# Fitting a nanobody to a TRM11 family methyltransferase

A leucine on a helix of this target lay against the CDR3 loop of the starting nanobody, between a pair of aspartates and a largely greasy stretch of strand. The target was a TRM11 family SAM-dependent methyltransferase from Vulcanisaeta, possibly just one domain of it.

Target: MDSIATDPPYNRLSISDIDLDTFYRKLAEEAYRVLRSRGYIAFSHPTYVDSLDWFLNVGFELVANGLQYVHGSLTRIIYVFRKP

Starting nanobody: QVQLVESGGGSVQAGGSLRLSCAASGTISSLIIAGWFRQAPGKEREGVAALIISLGKTYYADSVKGRFTVSLDNAKNTVYLQMNSLKPEDTALYYCAAGERVRGGLLEPERYDYWGQGTQVTVSA

Computed backbone of the complex, before any changes:
Amino acid sequence: MDSIATDPPYNRLSISDIDLDTFYRKLAEEAYRVLRSRGYIAFSHPTYVDSLDWFLNVGFELVANGLQYVHGSLTRIIYVFRKP
Amino acid sequence: QVQLVESGGGSVQAGGSLRLSCAASGTISSLIIAGWFRQAPGKEREGVAALIISLGKTYYADSVKGRFTVSLDNAKNTVYLQMNSLKPEDTALYYCAAGERVRGGLLEPERYDYWGQGTQVTVSA
């Protein structure tokens, strides 16, 4: 698989029913398994979610990132990771 | 095409404070991570602190946690290292480094693409 672009569930599934830490850990593991070398995954989540170390730990490289101010107090982190 | 220039080094007595600066210039829009490293005579270069530029997330070596703080002034393209409660063991040549990607091993020198020339910090007993 050459690339993954995703908007993972955190607003649409009633966040109280989802362990976001476990979700992003599994996303990192599965994305690394299915992406070919030099493949990319891009996604965003609110700043109160911490996914960076999970992706680095499985072997991804962070090649771009940013902050997106939505409205109210909501800010999203945008990540682009590359499988080496 | 990235230039890093450290400043703020000097001599202090144990317990004192210093603030190092690292000014970046050139094609800096591609930089994602900044780091501080140090090398004492006869020792290998070691990671001190790192900062993910857009996110402000920081990482520290255990030996400096609670005493050193890395920060960024985006308007000046400058990364700082505030060093408090300095010890003689902190004596070293301090280097600023930057990278265009973030990988595991954020405090390993081989992860960084650009380097400054260093600024000396000397802490006397």

The structures were all modelled, and every verdict on binding is a prediction drawn from them, not a measurement. Numbering is sequential along each chain, with no antibody scheme. Each mutant was compared with the parent, the best design up to that point.

## 1. K57->Y and V102->M

With K57->Y and V102->M together, predicted affinity was badly compromised. The binder's K57, in CDR2, had formed salt bridges with target D50 and D53. Its V102, in CDR3, had rested on target L56 (that helical leucine) and L62. The mutant had no reliable pose, and the blame could not be divided.

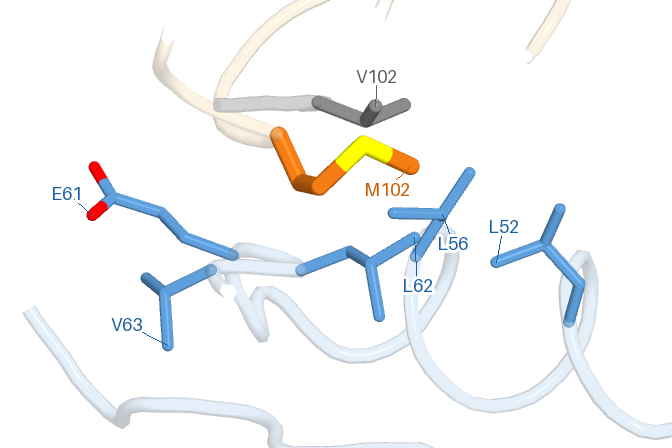
V102->M overlaid on the parent's pose near target L56 and L62, with the old side chain gray, the new one orange and target residues blue. Here and below, any dashes link polar atoms that lie close in one sampled model; the text follows the consensus of the predictions, so the two can differ.

## 2. Y59->E

When Y59->E was applied, predicted binding went down. The binder's Y59, in CDR2, had hydrogen-bonded to target D53, and the mutant could not be placed with confidence. Glutamate probably put unwelcome negative charge beside that aspartate.

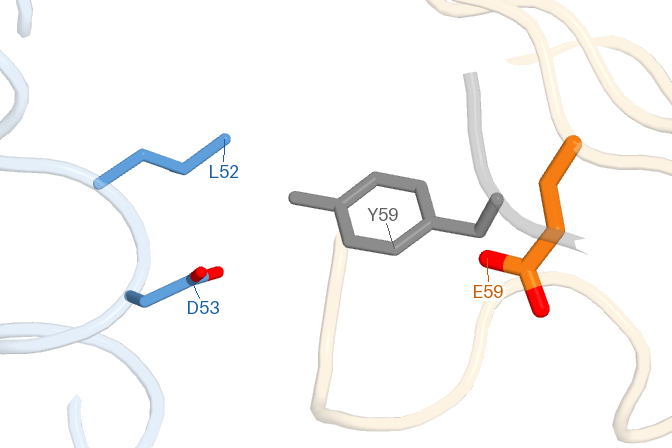
Y59->E with target L52 and D53.

## 3. L55->Y

Under L55->Y, modelled binding was essentially unaffected. In CDR2, leucine had leaned on the target's strand residues I77 and Y79. Tyrosine kept only I77, while binder I52 picked up target L52, perhaps an even trade. The parent stayed.

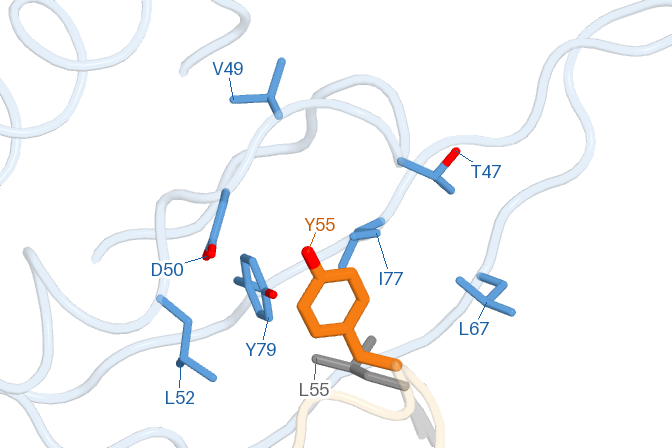
L55->Y with target L52, I77 and Y79.

## 4. V102->T

The prediction for V102->T was a large setback. Valine had nestled against target L56 and L62, with a backbone hydrogen bond to L62; threonine gave no trustworthy pose. The two are similar in shape, so a hydroxyl among leucines was the likely problem.

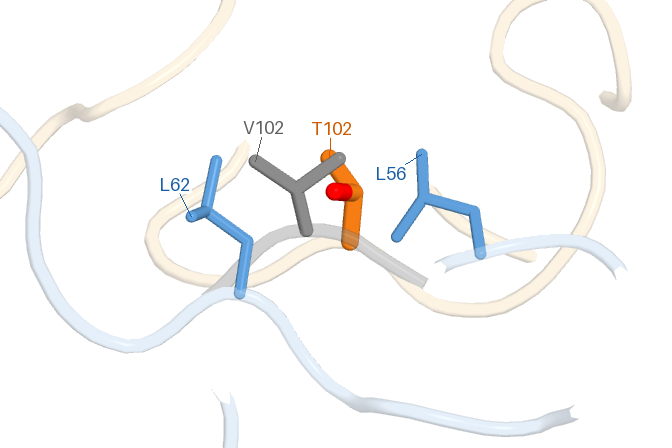
V102->T with target L56 and L62.

## 5. V102->I

With V102->I, predicted affinity was compromised. Isoleucine kept the greasy character suited to target L56 and L62, yet the pose was uncertain. There may have been no room for its extra carbon.

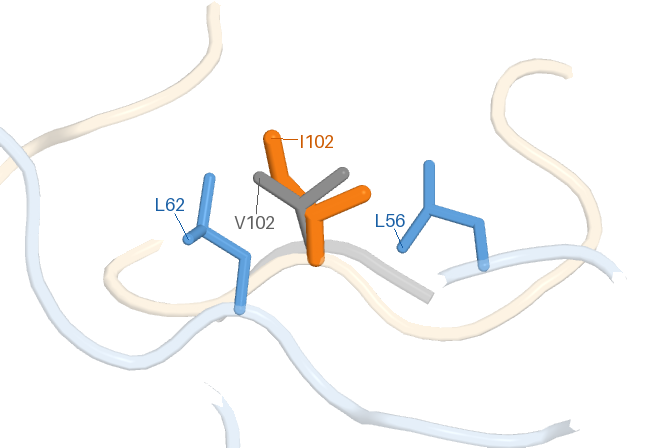
V102->I with target L56 and L62.

## 6. G104->A

When G104->A was applied, predicted binding went up sharply. This CDR3 glycine had only grazed target L56, whereas alanine sat against it. The methyl group probably filled a small gap and may also have steadied the loop. This mutant became the parent.

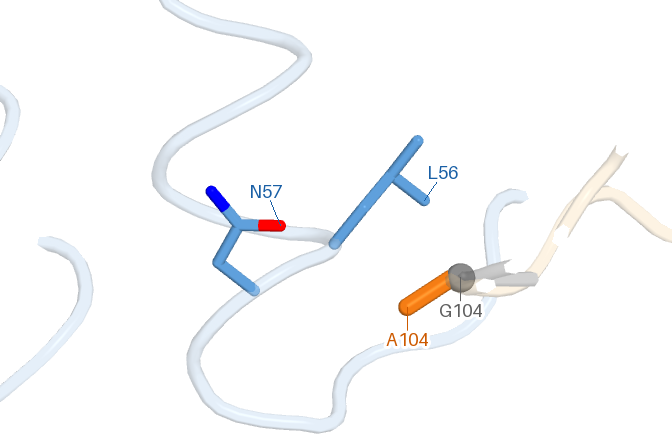
G104->A with target L56 and N57.

## 7. K57->Y

Under K57->Y alone, modelled binding was far worse, and no dependable pose emerged. Tyrosine cannot reproduce lysine's salt bridges to target D50 and D53, so the positive charge seemed important. This replacement could by itself account for the first mutant's result.

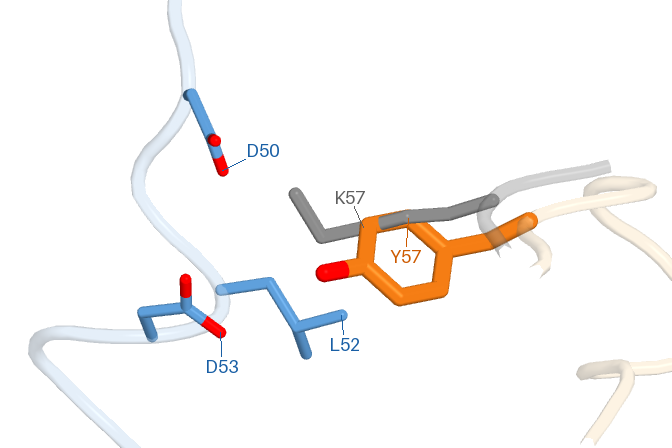
K57->Y with target D50, L52 and D53.

## 8. A104->D

The prediction for A104->D was a setback. Aspartate still met target L56, and binder L106 came into contact with it too. A carboxylate against a leucine likely gave up water without finding a polar partner.

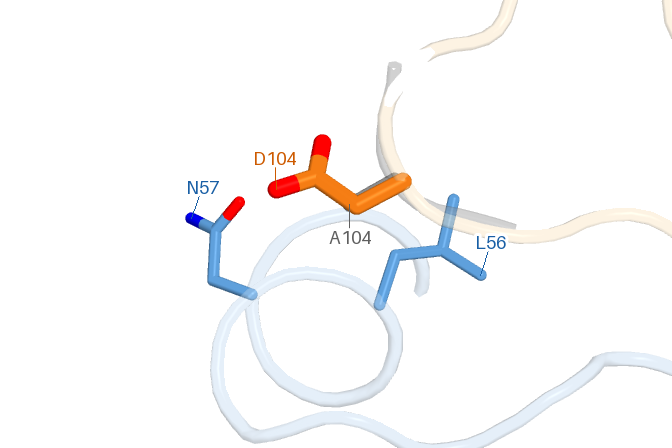
A104->D with target L56 and N57.

## 9. I32->L and G99->A

With I32->L and G99->A, predicted affinity improved. In CDR1, leucine lay on target L62 and V63 just as isoleucine had, while CDR3 position 99 made no lasting contact before or after. The contacts did not explain the gain, and neither replacement could claim it alone. Both were carried forward.

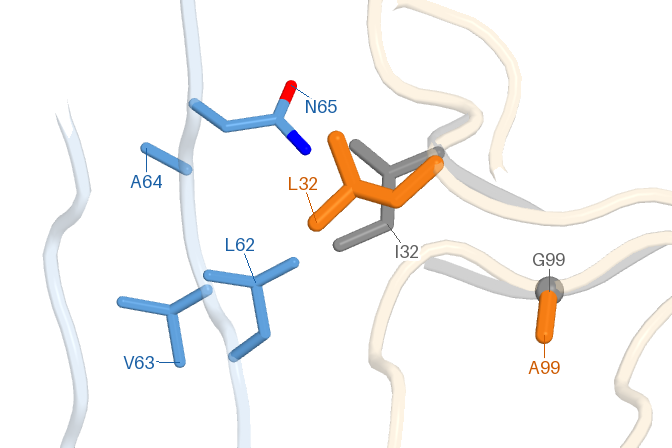
I32->L and G99->A with target L62, V63, A64 and N65.

## 10. V102->T and A104->G

When V102->T and A104->G were applied, predicted binding fell steeply. Both parent residues had pressed on target L56, and the mutant lacked a convincing pose. The result fit the earlier ones, in which valine beat threonine and alanine beat glycine.

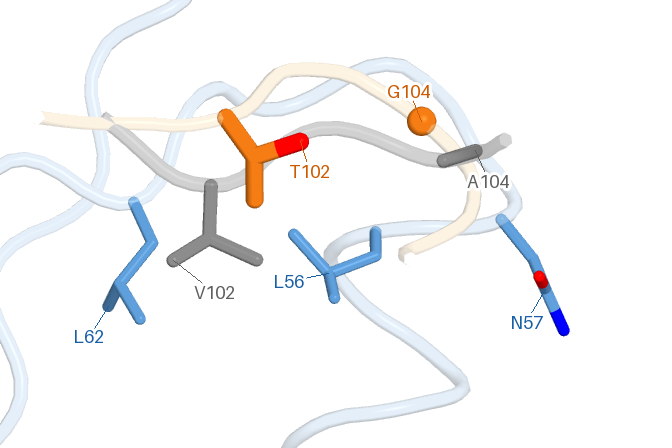
V102->T and A104->G with target L56, N57 and L62.

## 11. E100->D

Under E100->D, modelled binding was about the same. This CDR3 glutamate had merely brushed target L62 and V63, and aspartate brushed only V63. Shortening so peripheral a side chain apparently mattered little, and the parent was kept.

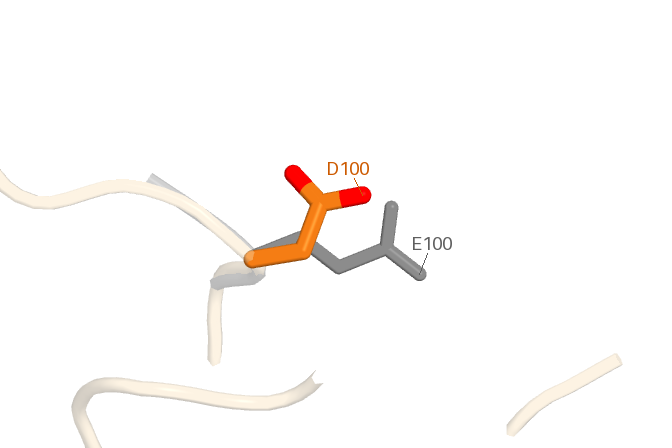
E100->D, with no target residue near enough to draw.

## 12. Y59->P

The prediction for Y59->P was a setback. Tyrosine had both hydrogen-bonded to and rested against target D53; proline held no stable contact, and binder I52 lost target L52. As with glutamate, losing the ring and its hydroxyl was a plausible cost.

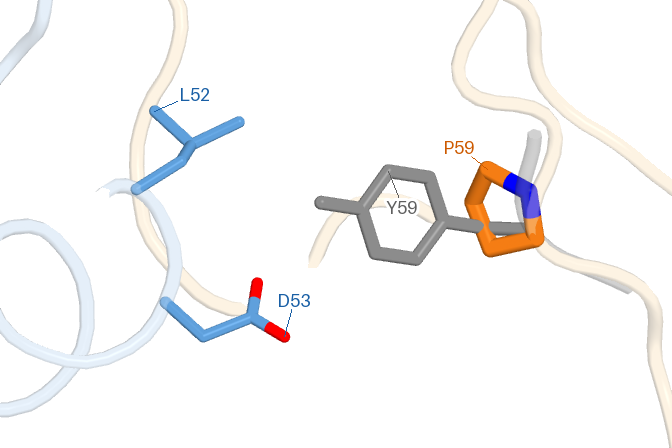
Y59->P with target L52 and D53.

## 13. L32->G

With L32->G, predicted affinity was largely unaltered. Glycine gave up target L62 and V63, and CDR2 rearranged its contacts. Binder L55 traded target I77 for L52 and N65, binder K57 traded its D50 salt bridge for contact with target L52, and binder I52 lost that leucine. These shifts may have compensated. The parent kept L32.

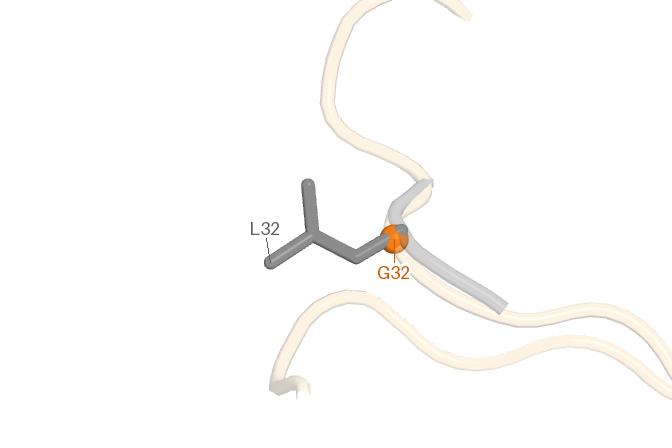
L32->G, with the parent overlaid on the mutant's pose and no target residue near enough to draw.

## 14. E100->F and R101->W

When E100->F and R101->W were applied, predicted binding dropped a long way. The binder's R101, in CDR3, had formed a salt bridge with target E61 and lain on V63. Tryptophan only skimmed E61 and L62, and phenylalanine scarcely reached L62. Losing arginine's contacts was a plausible cause, but neither replacement was tested alone.

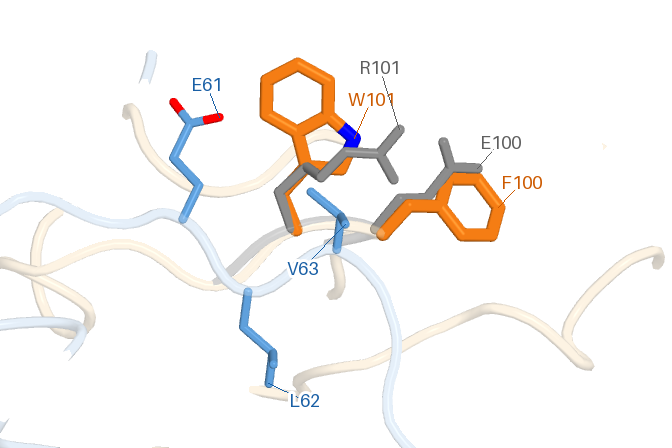
E100->F and R101->W with target E61, L62 and V63.

## 15. L55->D

Under L55->D, modelled binding was much worse, with no credible pose. Leucine had covered target I77 and Y79. Since tyrosine was tolerated here, this patch seemed to want a sizeable, mostly nonpolar partner rather than a small charged one.

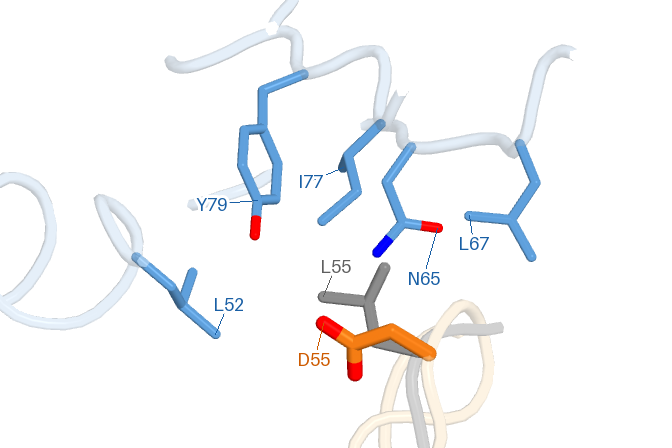
L55->D overlaid on the parent's pose near target L67, I77 and Y79.

## 16. V102->I

The prediction for V102->I on the current parent was again a setback. This time isoleucine retained the contacts with target L56 and L62, including the backbone hydrogen bond. They offered no explanation, though a tight fit remained possible.

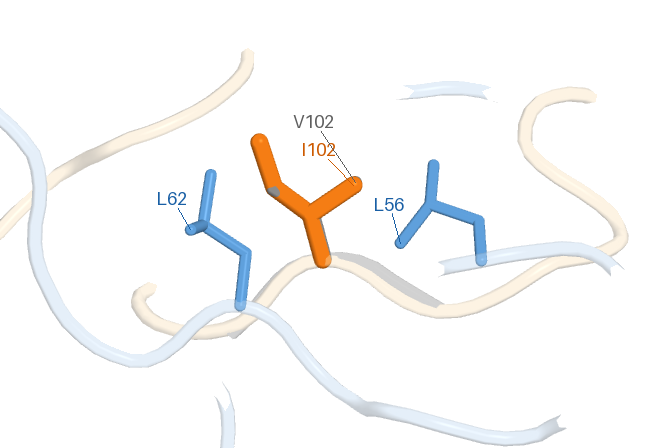
V102->I with target L56 and L62.

## 17. S54->R

With S54->R, predicted affinity improved. This CDR2 serine had hydrogen-bonded to target N65. Arginine bonded to both the side chain and backbone of N65 and lay along N65 and L67, probably thanks to its length and many donors. Binder I53 also gained a backbone hydrogen bond to N65, although binder L55 lost target Y79. This mutant became the parent.

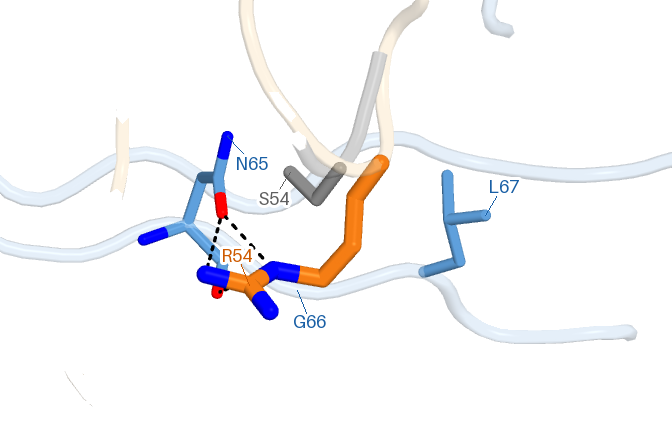
S54->R with target N65, G66 and L67.

## 18. I52->L

When I52->L was applied, predicted binding went down. The new CDR2 leucine still touched the target's L52, and binder L55 regained target Y79. However, binder I53 lost its bond to target N65, and binder R54 left target L67. The altered branching may have nudged the loop out of place.

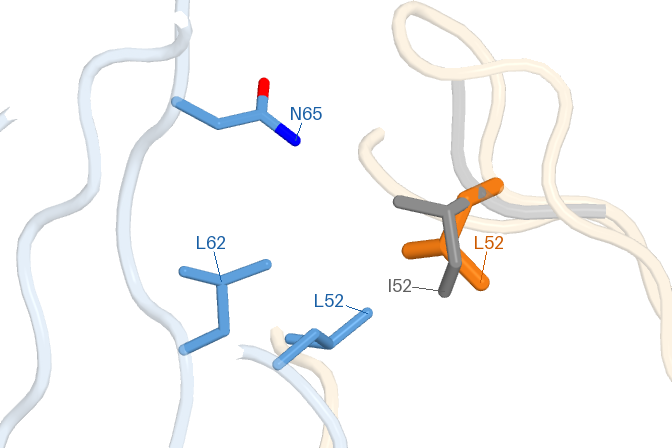
I52->L with target L52, L62 and N65.

## What this target wants

The best design was mutant 17, carrying I32->L, S54->R, G99->A and G104->A. It had a confidently modelled interface and was predicted to bind far better than the starting nanobody.

Final nanobody: QVQLVESGGGSVQAGGSLRLSCAASGTISSLLIAGWFRQAPGKEREGVAALIIRLGKTYYADSVKGRFTVSLDNAKNTVYLQMNSLKPEDTALYYCAAAERVRAGLLEPERYDYWGQGTQVTVSA

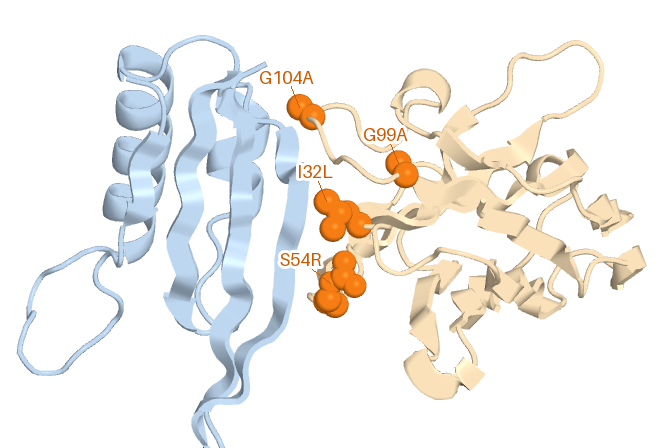
The final complex, with the target pale blue, the binder pale orange and side chains that differ from the start as orange spheres.

In CDR3, the predictions favored small nonpolar side chains against target L56: alanine at 104 and valine at 102, whose backbone also bonded to target L62. Arginine at 101 looked worth keeping near target E61, though the final model showed contact there without a salt bridge.

In CDR2, they favored K57 and Y59 facing the target's acidic D50 and D53, arginine at 54 reaching target N65 and L67, isoleucine at 52, and leucine or tyrosine at 55 against target I77. Binder position 32 tolerated glycine, and position 100 accepted either acidic residue.

The predictions argued against acids at binder positions 55, 59 and 104, threonine or isoleucine at 102, tyrosine at 57, proline at 59, leucine at 52, and the aromatic pair at 100 and 101.